# Fitting a minibinder to acetylglutamate kinase

A glutamate set among hydrophobic side chains distinguishes this mostly helical site on the target, acetylglutamate kinase. Facing it is a minibinder of 67 residues in three helices.

Target sequence: MARIDQTDDWRERHAPTLTTFEQLAFEAYSHLPDEFRKLTTDLIIEVADFPSDDVFEDMALETPFDLLGLFEGRGIGERFTMETGQFPNRITLYRRPILDYWAENEETLGDIITHVLIHEIGHHFGLSDDDMERIEASVEHVGG

Starting binder: MSPRKRARQRLFAELRALPSPQKRLYGAIIAWYATVGEGDLTEEEYRELMDFAEDLMRKAREEIERQ

Predicted complex (target, then binder):
Amino acid sequence: MARIDQTDDWRERHAPTLTTFEQLAFEAYSHLPDEFRKLTTDLIIEVADFPSDDVFEDMALETPFDLLGLFEGRGIGERFTMETGQFPNRITLYRRPILDYWAENEETLGDIITHVLIHEIGHHFGLSDDDMERIEASVEHVGG
Amino acid sequence: MSPRKRARQRLFAELRALPSPQKRLYGAIIAWYATVGEGDLTEEEYRELMDFAEDLMRKAREEIERQ
């Protein structure tokens, strides 16, 4: 048996785990400037395979694969509510939907997880998908 | 000024001109990841990006808090 088999390890690999997703999400978040965290105090980043039944119903999903991530918490600009701080800001990333997206696309898993995280933060800011798409295009256009 | 630096300065000006603080915050985040993800920044370029992003985010946050 040739040693070439050791350099082609796909037979021995498993799909990225929930722990891998958690590590990549924390890595992405850790690269954000400190001034950003003052707007999302005590952010909890969680991972799960699929949205829960409650999320499925609340978001009116057609399939559990419809949702790659979810931000739950106090919205930016909700200054009229008491600063109770009883409910931390939470982002949940959904492993199976993200893996499905990864299989269909040319992006790296790390970039996808980063993009999902940032997208949910954009929704927390009250931005629509169109708003975010326009800003992303502006960055690429000017950045050359 | 190099073409690379001129392009970056134009990007910074574009982001500062976004009409709402929420859009400016998002733009700063996207520019941060797009630029850092390239992986070829000098230490000076990284510091310049960091200073820009922190300043933009701070001003936007202060504006939101005044609402």
């Amino acid at each position: 048996m040739a040693r070439i088999d050791q350099t082609d390890d796909w037979r021995e690999r498993h799909a990225p785990t929930l722990t891998t997703f958690e590590q990549l999400a924390f890595e992405a978040y850790s690269h954000l400037p400190d001034e950003f965290r003052k707007l999302t105090t005590d952010l909890i980043i969680e991972v799960a395979d699929f949205p829960s039944d409650d999320v499925f119903e609340d978001m009116a999903l057609e399939t559990p694969f419809d949702l790659l991530g979810l931000f739950e918490g106090r919205g930016i600009g909700e200054r009229f509510t008491m600063e109770t701080g009883q409910f931390p800001n939470r982002i949940t990333l959904y492993r199976r939907p993200i893996l499905d997206y990864w299989a269909e696309n040319e992006e790296t898993l790390g970039d996808i997880i980063t993009h999902v995280l940032i997208h949910e933060i954009g929704h927390h800011f009250g931005l629509s998908d169109d708003d975010m798409e326009r800003i992303e295009a502006s960055v690429e256009h000017v950045g050359g | 000024m190099s073409p690379r630096k001129r392009a970056r300065q134009r990007l910074f000006a574009e982001l500062r001109a976004l009409p709402s603080p929420q859009k400016r915050l998002y733009g700063a985040i996207i520019a941060w990841y797009a630029t850092v993800g390239e992986g070829d920044l000098t230490e000076e370029e990284y510091r310049e990006l960091m200073d820009f992003a922190e300043d933009l985010m701070r001003k936007a946050r202060e504006e939101i808090e005044r609402q």

All structures and binding outcomes here are computed, not measured. Each round alters the baseline, the best design so far, and its changes are kept only if it ranks better.

## Round 1

Binder Leu18 and Lys23 touch target Ile135, Lys23 forms a salt bridge with target Asp131, and binder Glu54 lies against target Glu35. What does L18V/K23E/E54R do?

Prediction: The design ranks worse. Val18 loses its contact, while Glu23 pairs with target Arg134 but sits near the like-charged Asp131. Lost packing and repulsion may outweigh the new salt bridges, including one from Arg54 to Glu35.

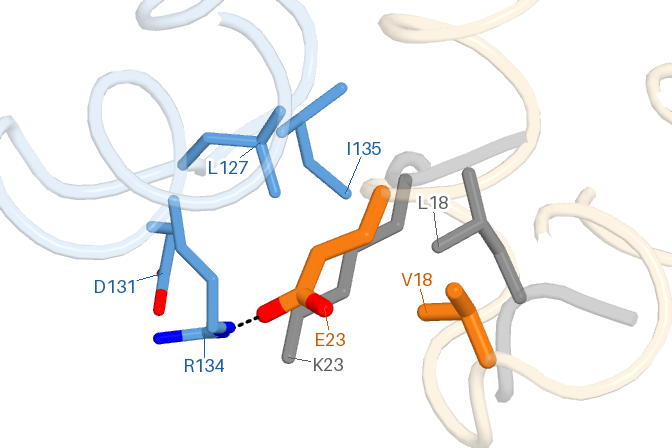
K23E/L18V near target Asp131, Arg134 and Ile135, with old side chains gray, new ones orange and target residues blue. In every panel, a dashed line is a polar contact in that particular model; the text counts only contacts that most of the models share.

## Round 2

Binder Glu14 grazes target Ser138, Met50 meets target Pro33, and Arg61 pairs with target Glu35 while touching Leu39. How does E14A/M50I/R61A fare?

Prediction: The ranking is essentially unchanged. Of those contacts, only the one with Leu39 survives, suggesting that the others, salt bridge included, are dispensable.

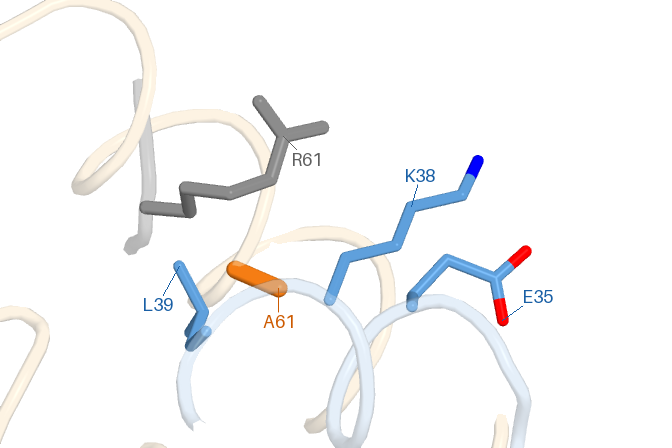
R61A beside target Glu35, Lys38 and Leu39.

## Round 3

Binder Tyr26, on the second helix, nestles among target Ile118, Gly122, Leu127, Met132 and Ile135 and hydrogen-bonds to Glu136. Binder Leu11 touches target Val139 and Val142. What follows from L11F/Y26R?

Prediction: Predicted affinity is much lower, and no reliable pose emerges. Arginine's charge probably suits this largely nonpolar pocket poorly, though Phe11 may contribute.

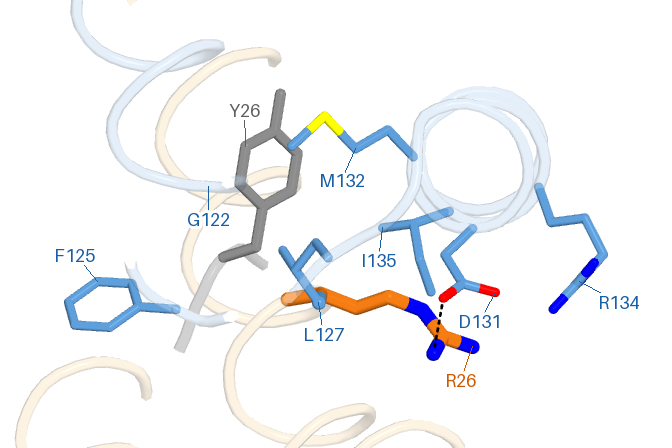
Y26R among target Gly122, Leu127, Met132 and Ile135.

## Round 4

Binder Ala34 only brushes target Val139, and binder Glu38, in a loop, has no lasting contact. Where does A34V/E38N rank?

Prediction: It ranks far better and becomes the baseline. Val34 rests against Val139, as binder Leu15 now does, while Asn38 has no stable partner. Valine's extra methyl groups plausibly fill a gap, but removing a negative charge near an acidic target could also help.

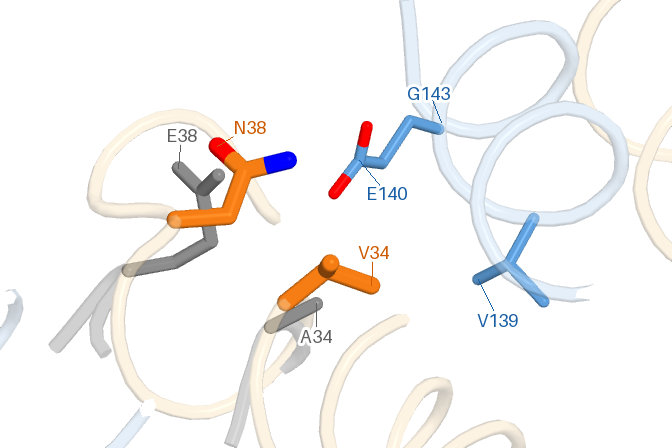
A34V/E38N near target Val139, Glu140 and Gly143.

## Round 5

Binder Trp32 covers target Leu32 and Pro33, while binder Ala7 grazes target Val142 and Asn38 lacks a partner. What happens with A7M/W32S/N38H?

Prediction: The design ranks far worse and cannot be placed with confidence. Losing tryptophan's broad ring is a likely cause, although the three changes are not separated.

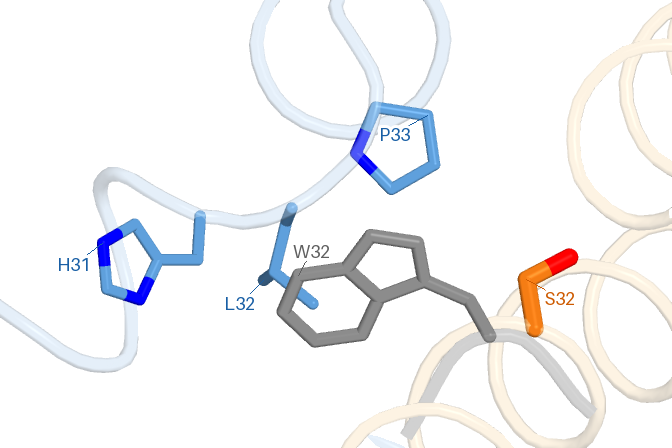
W32S beside target His31, Leu32 and Pro33.

## Round 6

Binder Gln22 touches target Phe125, and Arg61 lies along target Glu35, Lys38 and Leu39. How does Q22E/R61E compare?

Prediction: Much lower affinity is predicted. Glu22 keeps its contact, but Glu61 now pairs with target Arg79 and touches Phe80. The reversed charge may draw the third helix away from its previous partners.

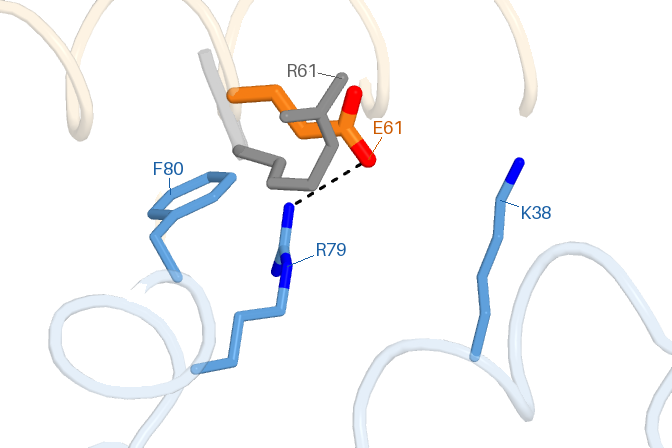
R61E with target Lys38, Arg79 and Phe80, the old binder overlaid on the new pose.

## Round 7

Binder Tyr26 fills its pocket, and Met57 rests on target Pro33, Glu35 and Phe36. What does Y26T/M57F bring?

Prediction: It ranks far worse, with no dependable pose. Threonine has a hydroxyl but probably lacks the reach to replace tyrosine, and the larger Phe57 may add crowding.

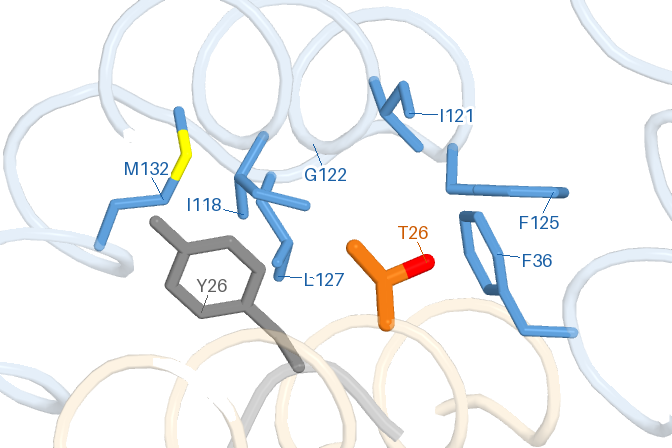
Y26T among target Ile118, Gly122, Phe125 and Met132.

## Round 8

Binder Glu14 hydrogen-bonds to target Ser138, and Tyr26 to target Glu136. Binder Tyr33 bonds to the backbone of target Asp111 and touches Thr114, His115 and Ile118. What about E14T/Y26L/Y33H?

Prediction: Predicted affinity is far lower. The binder shifts and all three hydrogen bonds vanish. Leu26 meets target Ile121, Gly122 and Phe125, while His33 retains Thr114 and Ile118. The tyrosines may help set the helix's position.

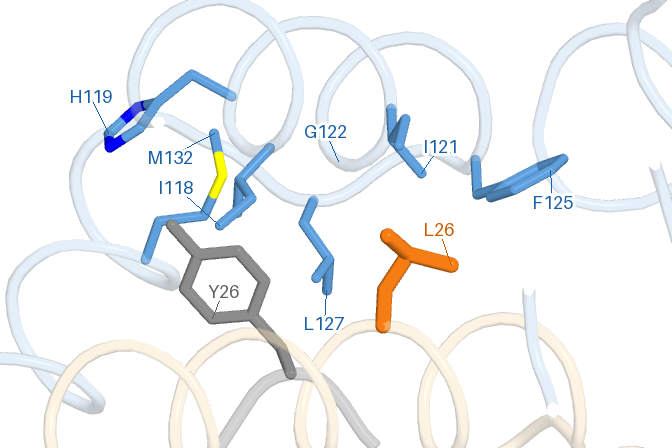
Y26L among target Ile118, Ile121, Gly122 and Phe125.

## Round 9

Binder Gln22 touches target Phe125, Lys23 pairs with target Asp131 while lying on Leu127 and Ile135, and binder Ala31 skims target Val139. How does Q22E/K23L/A31V rank?

Prediction: This design ranks better and is the new baseline. Glu22 and Leu23 keep the same neighbors, without the salt bridge, and Val31 settles against Val139. Added hydrophobic packing probably more than repays the lost charge pair.

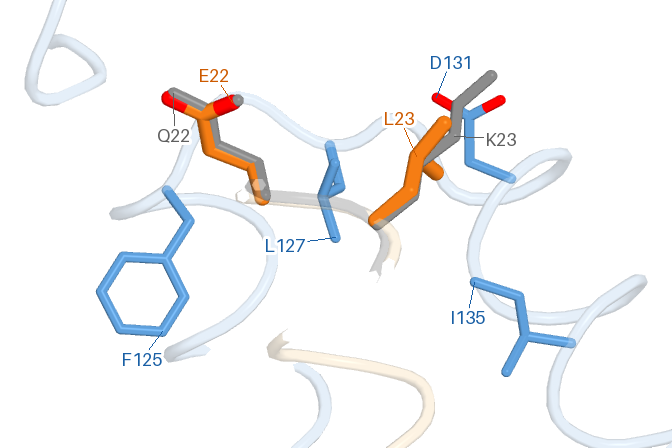
K23L/Q22E beside target Phe125, Leu127, Asp131 and Ile135.

## Round 10

Binder Glu54 now has no lasting contact, while Arg61 still pairs with target Glu35 beside Lys38 and Leu39. What does E54Q/R61F do?

Prediction: Predicted affinity holds about level, so the baseline stays. Phe61 touches the same three residues. As in round 2, this salt bridge appears to add little.

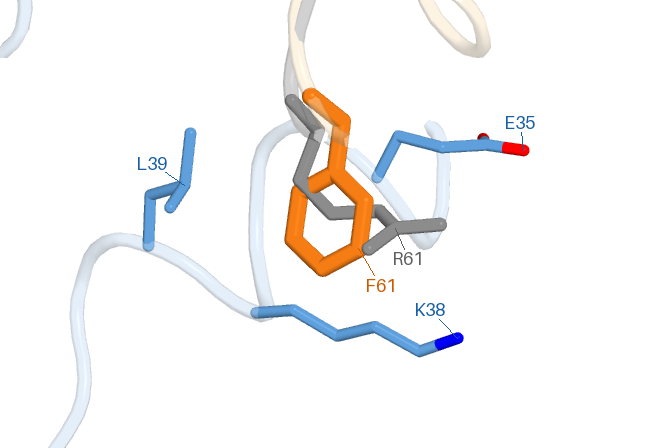
R61F beside target Glu35, Lys38 and Leu39.

## Round 11

Binder Tyr26 and Tyr33 both touch target Ile118 and hydrogen-bond to target Glu136 and the Asp111 backbone, respectively. How does Y26I/Y33F fare?

Prediction: It ranks far worse, and its placement is uncertain. Neither new side chain can hydrogen-bond, suggesting that hydrophobicity alone is insufficient at one or both positions.

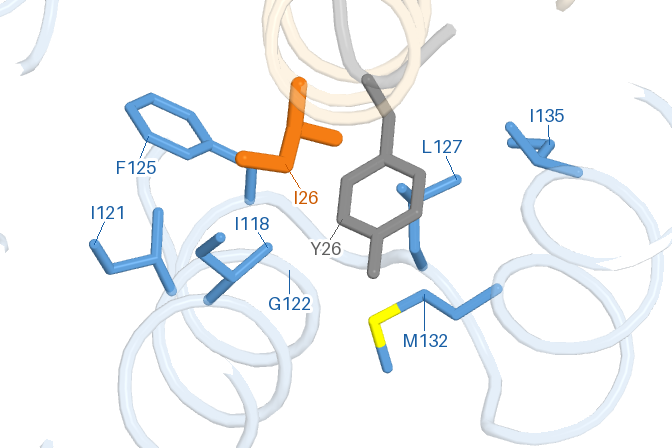
Y26I among target Ile118, Gly122, Leu127 and Ile135.

## Round 12

Binder Tyr26 spans the pocket from target Ile118 to Glu136, and binder Arg58 touches target Glu35. What follows from Y26V/R58K?

Prediction: The result is much lower predicted affinity. Lys58 keeps its partner, but the binder moves and Val26 reaches only target Gly122, Phe125 and Leu127. An underfilled pocket is the likeliest explanation.

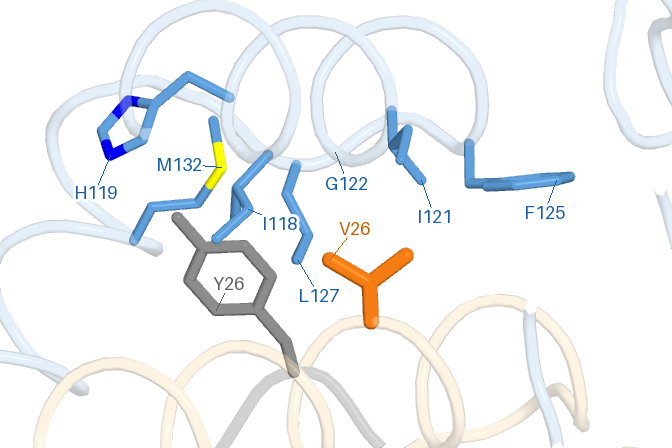
Y26V among target Gly122, Phe125, Leu127 and Met132.

## Round 13

Binder Leu11 touches target Ser138, Val139 and Val142, Leu18 meets target Ile135, and Arg61 pairs with target Glu35. Where does L11Y/L18Y/R61M land?

Prediction: It ranks far worse. Both tyrosines keep the leucines' partners, and Met61 touches target Glu35, Phe36 and Leu39. Second-helix contacts rearrange, but nothing clearly explains so large a drop.

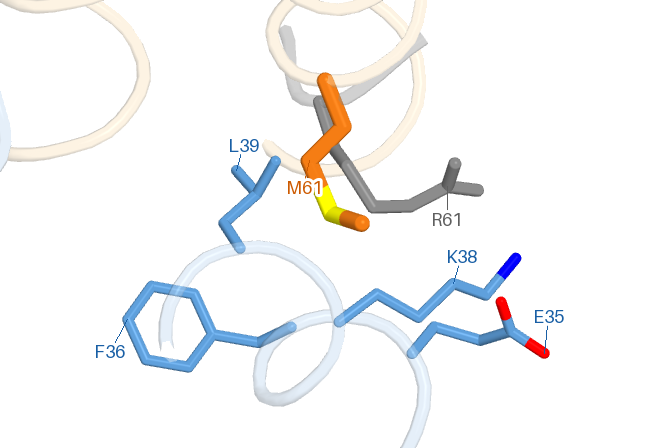
R61M beside target Glu35, Phe36, Lys38 and Leu39.

## Round 14

Binder Leu25 contacts target Phe36 and Phe125, while binder Gly27 just reaches target Ile135. What happens with L25S/G27A?

Prediction: Predicted affinity falls far lower. In a shifted pose, Ser25 merely grazes target Leu39, and Ala27 brushes target Leu127 and Ile135. Small, polar serine probably cannot replace leucine against two aromatic rings, though alanine's added methyl may also matter.

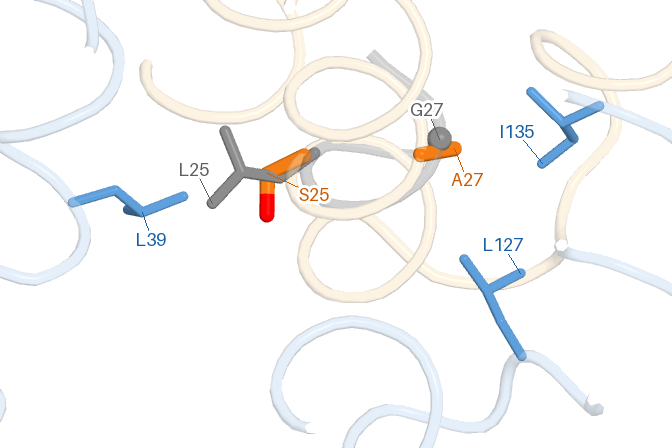
L25S/G27A with target Leu39, Leu127 and Ile135, the old binder overlaid on the new pose.

## Round 15

Binder Trp32 covers target His31, Leu32 and Pro33, while binder Arg58 and Glu65 touch target Glu35 and Leu39, respectively. How does W32V/R58Y/E65V compare?

Prediction: It ranks far worse. The binder repositions, Val32 meets target Pro33 and Phe36, and the other two positions disengage. Together with round 5, this hints that position 32 needs a large ring.

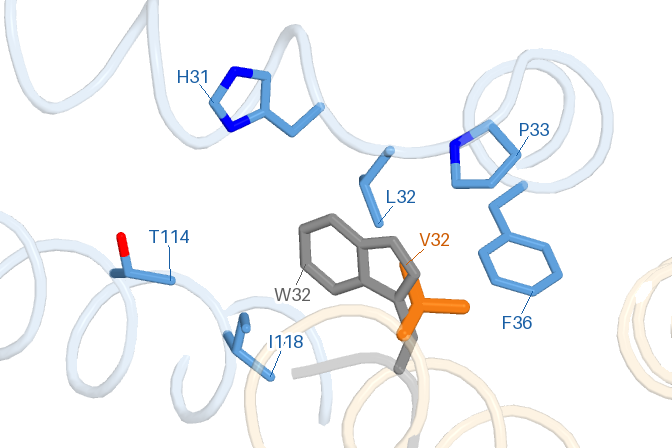
W32V near target His31, Leu32, Pro33 and Phe36.

## Round 16

Binder Leu25 touches target Phe36 and Phe125, Ile29 meets target Pro33, Phe36 and Ile118, and Arg61 pairs with target Glu35. What does L25Y/I29Y/R61K bring?

Prediction: Far lower affinity is predicted, without a trustworthy pose. Lysine preserves the charge, so suspicion falls on two bulky tyrosines crowding a closely packed surface.

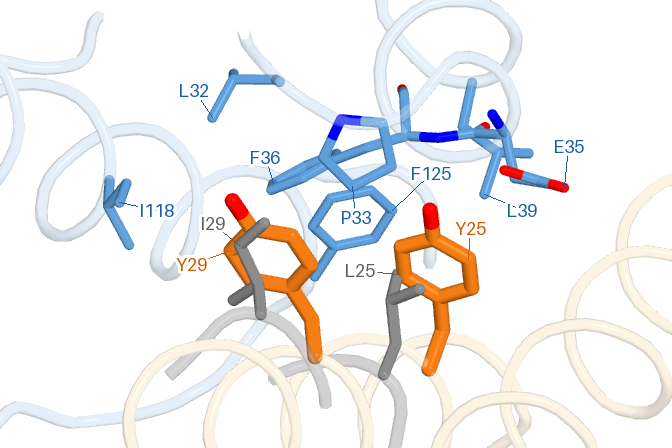
L25Y/I29Y among target Pro33, Phe36, Ile118 and Phe125.

## Round 17

Binder Glu22 touches target Phe125, Ile29 sits against target Pro33, Phe36 and Ile118, and Ile30 meets target Glu136 and Val139. What about E22Q/I29V/I30M?

Prediction: It ranks about the same, and the baseline stands. Those contacts persist, with Gln22 adding target Leu127 and Met30 adding target His115. These conservative changes seem to preserve the fit without improving it.

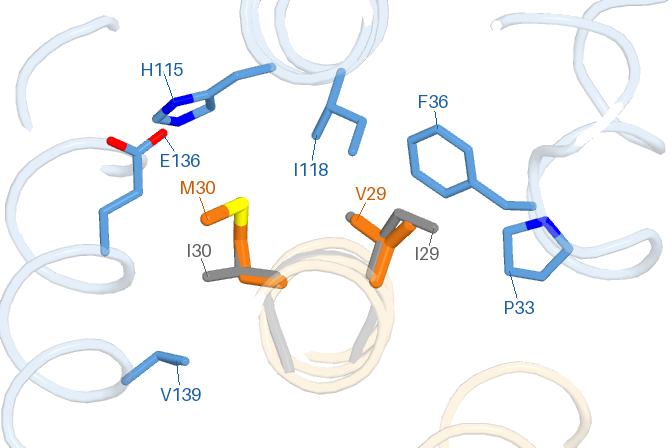
I30M/I29V near target Phe36, His115, Ile118, Glu136 and Val139.

## Round 18

Binder Val31 and Val34 both rest on target Val139, and binder Asn38 skims target Gly143. How does V31A/V34A/N38E rank?

Prediction: It ranks far worse. The alanines scarcely reach Val139, and Glu38 finds no stable partner. This reversal supports the value of covering Val139, although the restored charge remains a possible contributor.

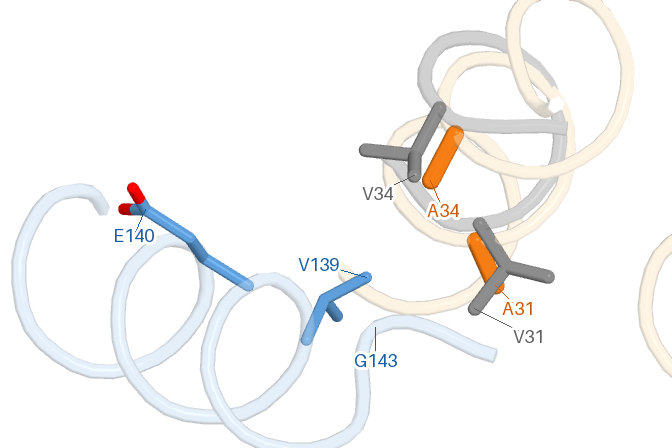
V34A/V31A near target Val139, Glu140 and Gly143.

## Round 19

Binder Leu23 touches target Leu127, Asp131 and Ile135, while binder Tyr26 and Tyr33 hydrogen-bond to target Glu136 and the Asp111 backbone. What does L23V/Y26M/Y33R do?

Prediction: Predicted affinity is much lower. The pose moves, Val23 keeps only Leu127, and Met26 slides toward target Phe36, Ile121 and Phe125. Arg33 forms a salt bridge with Glu136, which apparently cannot offset the lost packing and hydrogen bonds.

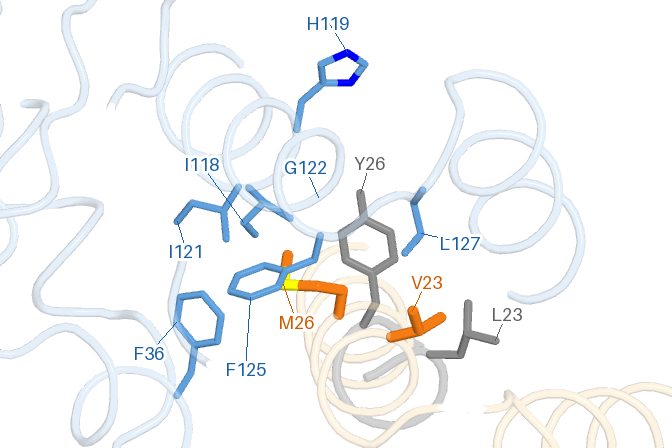
Y26M/L23V near target Phe36, Ile121, Gly122, Phe125 and Leu127.

## What the target wants

The best design comes from round 9. It carries Q22E/K23L/A31V/A34V/E38N and ranks far better than the start.

Final binder: MSPRKRARQRLFAELRALPSPELRLYGAIIVWYVTVGNGDLTEEEYRELMDFAEDLMRKAREEIERQ

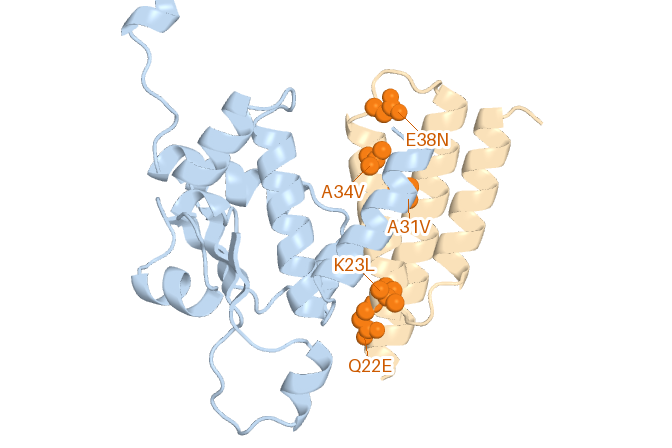
The final complex, with the target pale blue, the binder pale orange and side chains that differ from the start as orange spheres.

The predictions favor an interface carried by the binder's second helix. Tyr26 combines a ring in the hydrophobic pocket with a hydrogen bond to target Glu136, and every design replacing it ranks far worse. The same holds for replacing Tyr33, which bonds to the target's backbone, or Trp32, which covers target His31 to Pro33. Since changes always come in groups, these individual roles are inferences.

Around those rings, the predictions favor medium-sized aliphatic side chains: leucine at binder positions 23 and 25, isoleucine or a similar residue at 29 and 30, and valine at 31 and 34 against target Val139. Salt bridges from binder positions 23 and 61 appear optional.

They disfavor shrinking the aromatic anchors or the two valines, putting serine at binder position 25, introducing tyrosine pairs at 11 and 18 or at 25 and 29, and placing glutamate at 23 or 61, near the target's own acidic residues.